Student: The target is the DNA repair enzyme methylated-DNA--protein-cysteine methyltransferase from Pyrococcus furiosus. Its site spans helices rich in basic residues and neighboring strands with hydrophobic side chains.

Target sequence: MILEVRKFQVKNKAVYIGTLSEDKIFGIIFSIDEPEVIRHRIPTLINFLEKRLNKKLEIKEGNSGFSDVVFKTLIGKISNEEAAEFIEVSYLTKFERKLYIYLVENVKRGEVITYGELAKILNTSSRAVGAAVKRNPYPIIVPCHRVIGRKNPYLYTPKPEYKKFLLEVEGWTS

Starting minibinder, 73 residues: QLSFDDELFNFNSKTQKEAKKLVDLKKEAAQLIKEIYGLSEDEKENHFYDLQDWSYEKTEKLYKKLKKKKKKQ

Modelled complex:
Amino acid sequence: MILEVRKFQVKNKAVYIGTLSEDKIFGIIFSIDEPEVIRHRIPTLINFLEKRLNKKLEIKEGNSGFSDVVFKTLIGKISNEEAAEFIEVSYLTKFERKLYIYLVENVKRGEVITYGELAKILNTSSRAVGAAVKRNPYPIIVPCHRVIGRKNPYLYTPKPEYKKFLLEVEGWTS
Amino acid sequence: QLSFDDELFNFNSKTQKEAKKLVDLKKEAAQLIKEIYGLSEDEKENHFYDLQDWSYEKTEKLYKKLKKKKKKQ
Repeated sequence: MILEVRKFQVKNKAVYIGTLSEDKIFGIIFSIDEPEVIRHRIPTLINFLEKRLNKKLEIKEGNSGFSDVVFKTLIGKISNEEAAEFIEVSYLTKFERKLYIYLVENVKRGEVITYGELAKILNTSSRAVGAAVKRNPYPIIVPCHRVIGRKNPYLYTPKPEYKKFLLEVEGWTS
Repeated sequence: QLSFDDELFNFNSKTQKEAKKLVDLKKEAAQLIKEIYGLSEDEKENHFYDLQDWSYEKTEKLYKKLKKKKKKQ
């Protein structure tokens, strides 16, 4: 797999975007003003992919161009639906695929949905939705940041400031 | 194509060993949480993902606290 990491300027922040890919994007990592977070997230993403693919991955640094797809999605130059054509989904569970496809197709830039609303639509629990959102291997392209808590928008969010930034770039404020 | 910092980004054999040590420590911390609180495998996995942004130092502090708590059981 090719690891590509690039730095982009978005508003007044440095956004670091990393992709693990072959012909398609297998996983995305990003950070905002925190380049060291990329190094912390890489091994978690590799471990996730090795478990899902049931094989050890050989990682090489390179230039895939897929970080530009993620960047264009972030700034709204391409839609989430257009960007989703570039992601590898074959290793996802049936539930994950249903949830991520729903978000890509139905929750547009600048819009949000609650965990409860999404759980009702998918005939599942808010807890199951929260878990799948947390483990999303395609942040930005699959817009998990648009899933919010009704009273606390950052419910189930490891880095609330990243979610806040993504929503603000899209023109949403609480 | 720009690397943002050679020391922070260079993904060589040394940084791959460090990455493996970090992921292994996160797995051990999540396993201790599962054991202490009687959690499912799915709940353990959720705790593992909560650690995804954590440095080795921060993870190690948690791990040591969990080890002490397990011994008191």

How do they meet?

Tutor: The binder's opening loop lays phenylalanines against the strands, while its first two helices and the following loop meet the target's helices. The structures and binding effects we discuss may be plausible, but all are computed rather than measured.

Student: Each design is compared with the best so far, the parent sequence. What do N10E and D53R do?

Tutor: Binder loop residue Asn10 grazes target Arg39 and Glu61. Binder Asp53, after helix 2, forms a salt bridge with target Arg41, makes a backbone hydrogen bond to His40 and touches Lys159. The pair gives a predicted loss, so the parent stays. The new Glu10 rests against target Glu61, and the new Arg53 against Val37 and Lys159, without either bond. A positive charge probably suits these basic neighbors poorly.

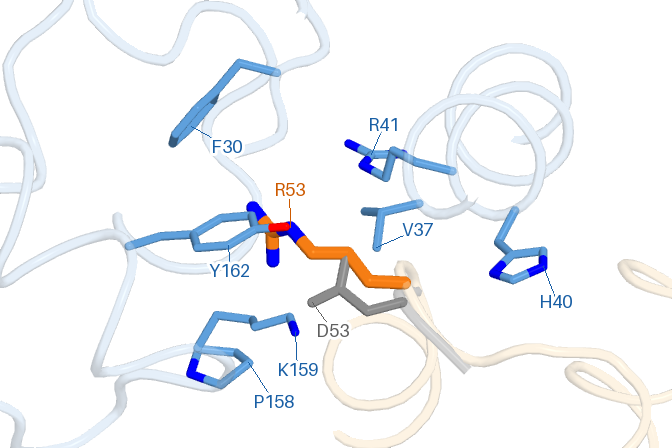
D53R near target His40, Arg41 and Lys159, with the old side chain gray, the new one orange and target residues blue. In every panel, a dashed line is a polar contact in that particular model; only those that persist from model to model count as bonds in the text.

Student: What about Y49W?

Tutor: Tyr49, in binder helix 2, lies against target Thr44, Phe48, Lys134 and Arg135. The mutation is predicted to strengthen binding and joins the parent sequence. Tryptophan has the same partners, so its larger ring may simply cover them more fully.

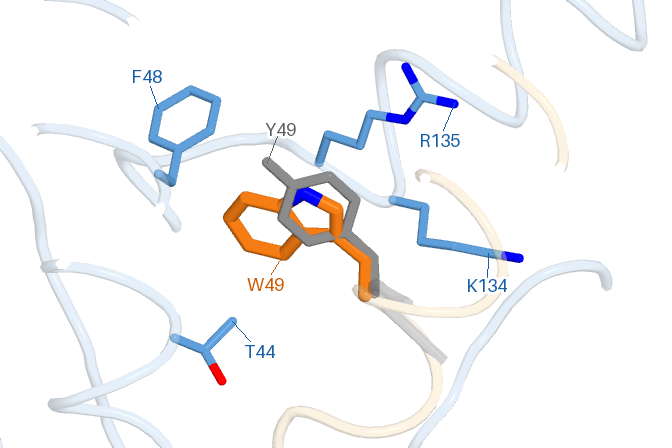
Y49W among target Thr44, Phe48, Lys134 and Arg135.

Student: And F4V with F9N?

Tutor: In the binder's opening loop, Phe4 touches target Pro35 and Phe9 touches target Val5. Predicted binding is about the same, and neither mutation is kept. Valine meets target Val5, Arg6, Lys7 and Tyr16, while asparagine only brushes Glu61. The loop may compensate by rearranging.

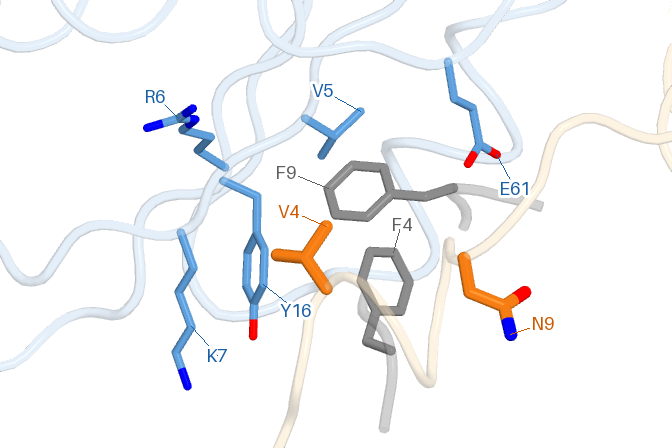
F4V and F9N near target Val5, Tyr16 and Glu61, with the old binder laid onto the new pose.

Student: How do N46D and D50G fare?

Tutor: Both sit in binder helix 2. Asn46 skims target Ala131, Lys134 and Arg135, while Asp50 forms a salt bridge with target Lys134. The predicted effect is negative, and the parent stands. The new Asp46 pairs with target Arg127, but glycine has no steady contact. Losing the lysine bridge could matter, as could glycine's tendency to loosen helices.

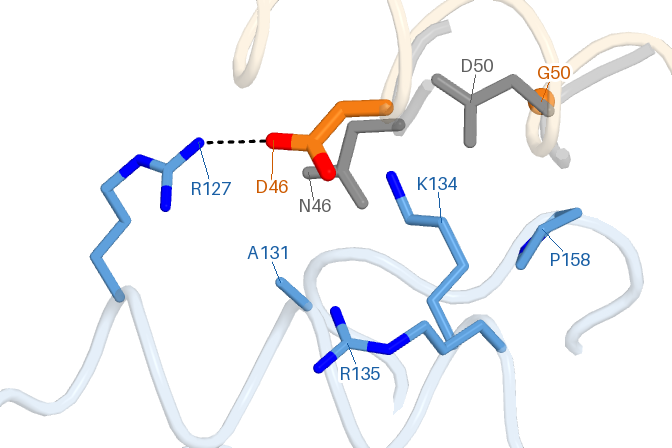
N46D and D50G beside target Arg127, Lys134 and Arg135.

Student: What happens with W49M and S55Q?

Tutor: Binder Trp49 covers the patch we described, and binder loop residue Ser55 leans on target His40. This design is predicted to weaken binding and is dropped. Methionine keeps target Thr44 and Arg135 but loses Phe48 and Lys134, and glutamine hardly reaches His40. That fits a preference for a broad ring at 49, though either mutation could contribute.

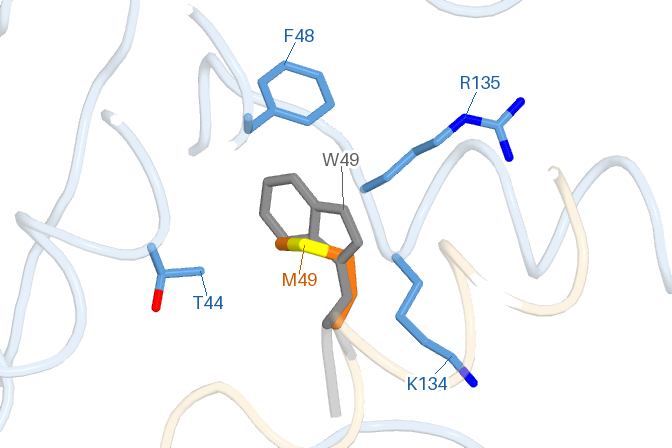
W49M among target Thr44, Phe48, Lys134 and Arg135.

Student: What of Q52D with D53S?

Tutor: Gln52, in binder helix 2, touches target Thr44, and binder Asp53 bridges to target Arg41. There is a predicted gain, and both mutations are carried forward. The new Asp52 takes over that salt bridge and hydrogen-bonds to target Thr44, while serine keeps the His40 and Lys159 contacts. The pair may fit this polar patch better, but their contributions cannot be separated.

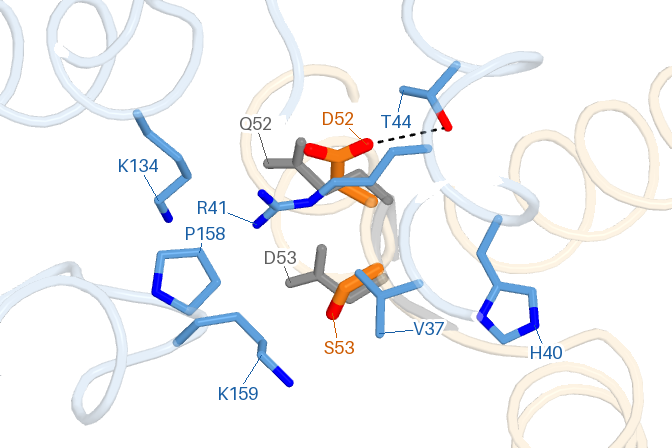
Q52D and D53S near target His40, Arg41, Thr44 and Lys159.

Student: And N46D with S53D?

Tutor: Binder Asn46 now hydrogen-bonds to target Lys134, and binder Ser53 meets target His40 and Lys159. The predicted loss is large, so the parent stays. The aspartates form salt bridges with target Lys134 and Lys159, yet binder Leu22, Lys26 and Ser55 all lose contact with target His40. Crowding acids around binder Asp50 and Asp52 may disturb the local fit.

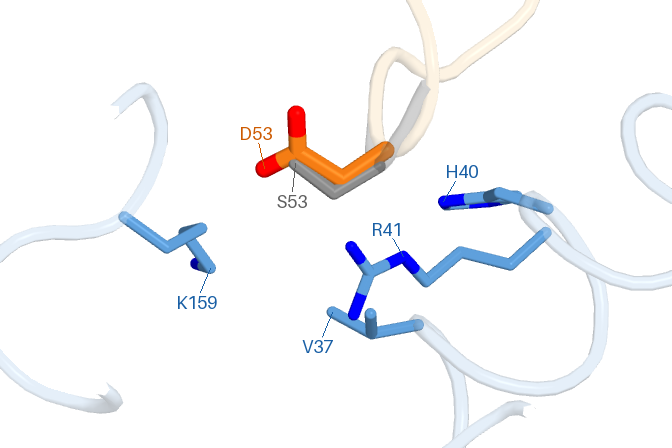
S53D beside target His40, Arg41 and Lys159.

Student: What do Q1E and S53T do?

Tutor: Gln1, at the binder's tip, hydrogen-bonds to target Arg6, and Ser53 sits as before. Here the predicted effect is negative, and neither is kept. Glutamate finds no steady partner. Threonine adds contact with target Val37 and Arg41, but binder Asp52 loses its hydrogen bond to target Thr44. The branched side chain may displace its neighbor, though the tip could also matter.

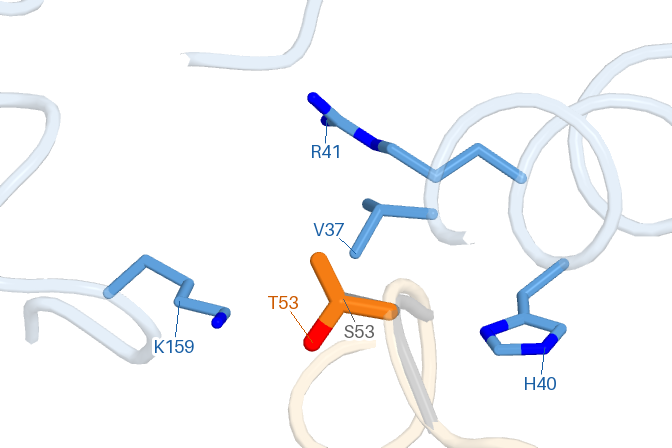
S53T among target Val37, His40, Arg41 and Lys159.

Student: How about A19F and D52R?

Tutor: Ala19, in binder helix 1, touches target Pro43, while binder Asp52 holds target Arg41 and Thr44. A slight predicted gain makes this the parent sequence. Phenylalanine spreads across target Arg39, Ile42 and Pro43. Arginine touches Thr44 and makes a backbone-to-backbone hydrogen bond with target Arg41, despite their like charges. Binder Glu18 and Asp42 also gain salt bridges to target Arg39 and Arg135, respectively. These additions may offset the lost bridge at 52.

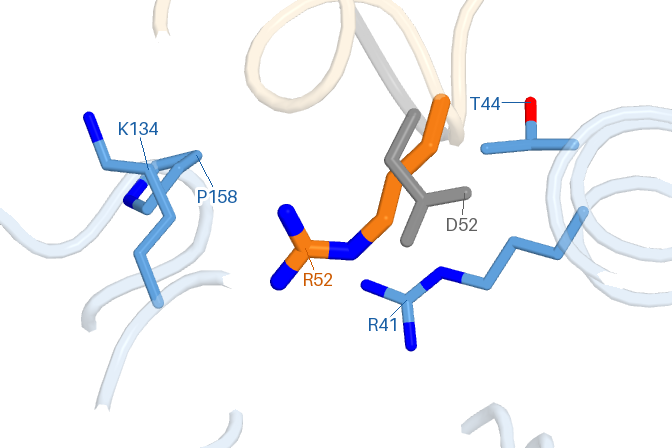
D52R near target Arg41, Thr44 and Lys134.

Student: And Q1N with F11Y?

Tutor: Binder Gln1 rests on target Arg6. Binder loop residue Phe11 contacts target Ile46, Ile59 and Glu61, with a backbone hydrogen bond to the last. The predicted effect is neutral, leaving the parent in place. Asparagine hydrogen-bonds to target Arg6 and Asp68, while tyrosine trades Ile46 for Leu3 and loses the backbone bond. The changes may cancel.

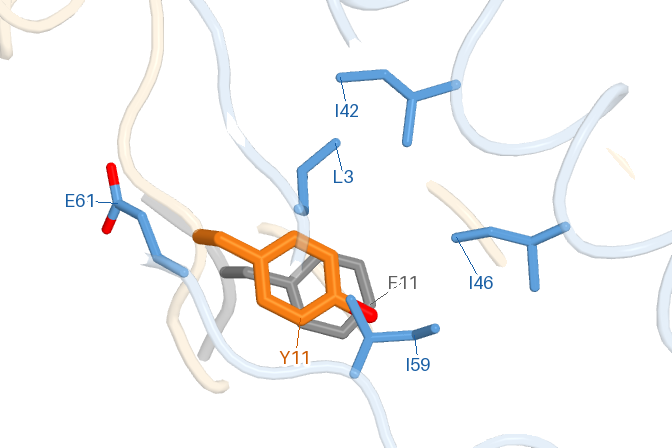
F11Y among target Leu3, Ile46, Ile59 and Glu61.

Student: What does N10S do?

Tutor: Binder Asn10 only grazes target Glu61. Predicted binding hardly changes, and the parent stays. Serine's contact is equally faint, suggesting this side chain contributes little.

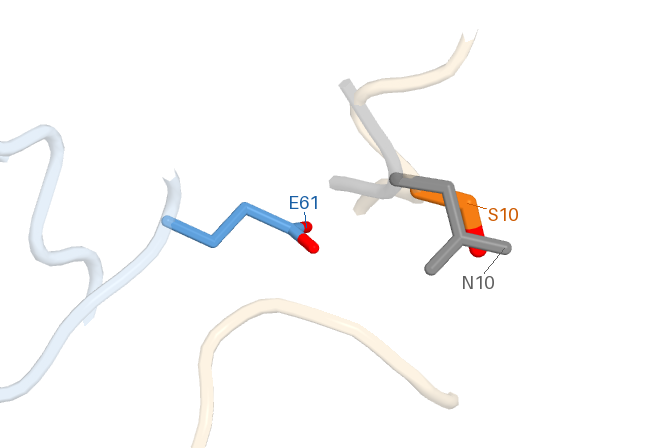
N10S beside target Glu61.

Student: And Q1D?

Tutor: Binder Gln1 again starts against target Arg6. There is no clear predicted change, so glutamine remains. Aspartate forms a salt bridge with Arg6 and touches target Phe8, but also approaches target Asp68. Repulsion, or a mobile chain end, may blunt the attraction.

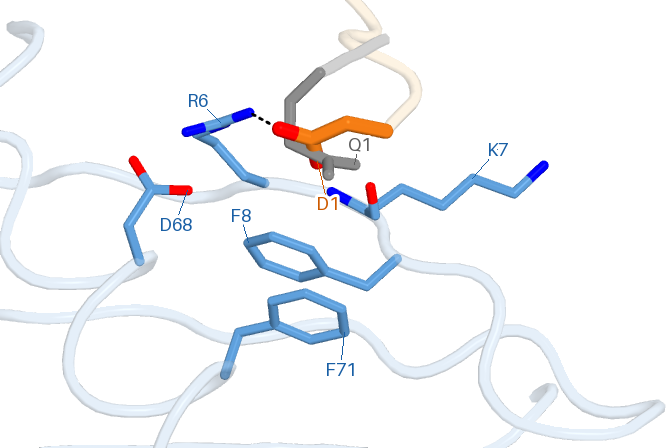
Q1D near target Arg6, Phe8 and Asp68.

Student: What about F9T?

Tutor: In this parent, binder Phe9 lies against target Val5 and Ile38. The design is about level in predicted binding and is not adopted. Threonine keeps only Val5, so a ring seems dispensable here.

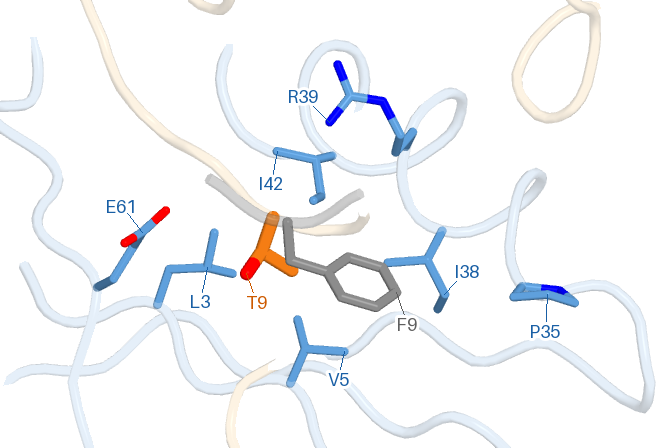
F9T near target Val5, Ile38 and Arg39.

Student: How does K26R fare?

Tutor: Lys26, in binder helix 1, hydrogen-bonds to the backbone of target His40. The predicted effect is positive, and the mutation is kept. Arginine preserves that bond and adds one to target Thr44, probably because its broad guanidinium group can donate in several directions.

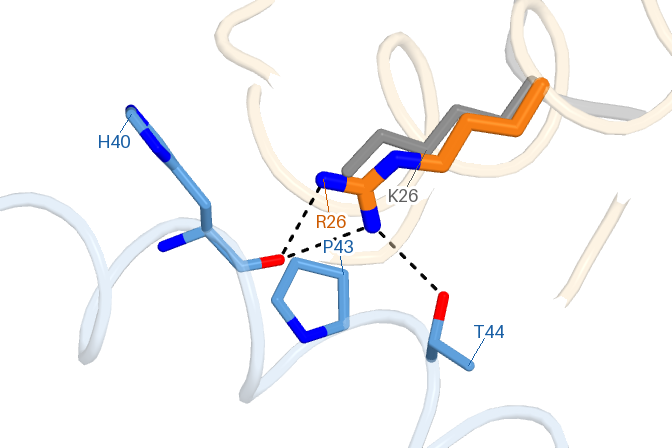
K26R beside target His40, Pro43 and Thr44.

Student: And N46D with S53A?

Tutor: Binder Asn46 touches target Lys134 and hydrogen-bonds to Arg135. Binder Ser53 bonds to target His40 and Arg41 and touches Lys159. The pair is predicted to weaken binding and is dropped. Aspartate forms salt bridges with target Arg127 and Arg135, but alanine retains only the backbone bond to His40. Losing the hydroxyl may be costly, although every design containing N46D shows a predicted loss.

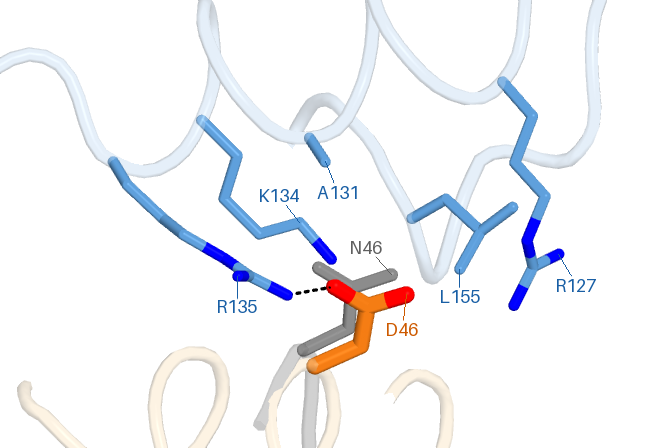
N46D near target Arg127, Arg135 and Leu155.

Student: Which design is best overall?

Tutor: The one carrying A19F, K26R, Y49W, Q52R and D53S relative to the start. Its overall predicted gain is large, and its interface is modelled with confidence.

Its sequence: QLSFDDELFNFNSKTQKEFKKLVDLRKEAAQLIKEIYGLSEDEKENHFWDLRSWSYEKTEKLYKKLKKKKKKQ

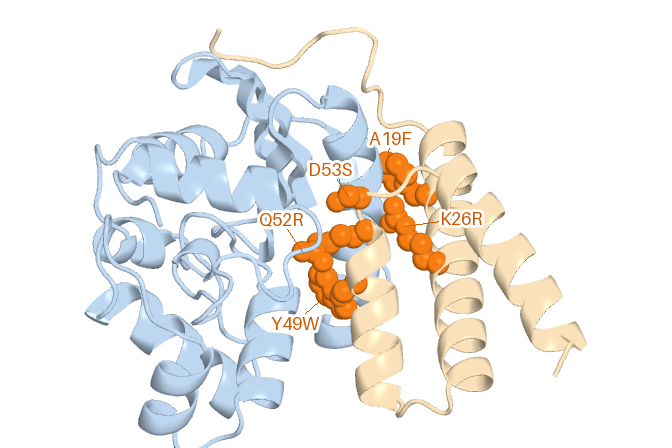
The final complex, with the target pale blue, the binder pale orange and side chains that differ from the start as orange spheres.

Student: What does this target want from a binder?

Tutor: The predictions most clearly favor tryptophan at binder position 49, over target Thr44, Phe48, Lys134 and Arg135, and arginine at 26, linking target His40 and Thr44. Paired mutations give less direct support to a small, polar serine at 53 and phenylalanine at 19, while 52 accommodates either charge in its respective design. The best model also retains an aromatic ring at 11 against the target's hydrophobic residues, and an acid at 50 against target Lys134. Binder positions 1, 9 and 10 appear tolerant.

The predictions disfavor designs with aspartate at 46, methionine at 49, glycine at 50 or replacements for serine at 53, though none of these is tested alone. They favor close packing and well-placed hydrogen bonds over simply adding acids to face this basic site.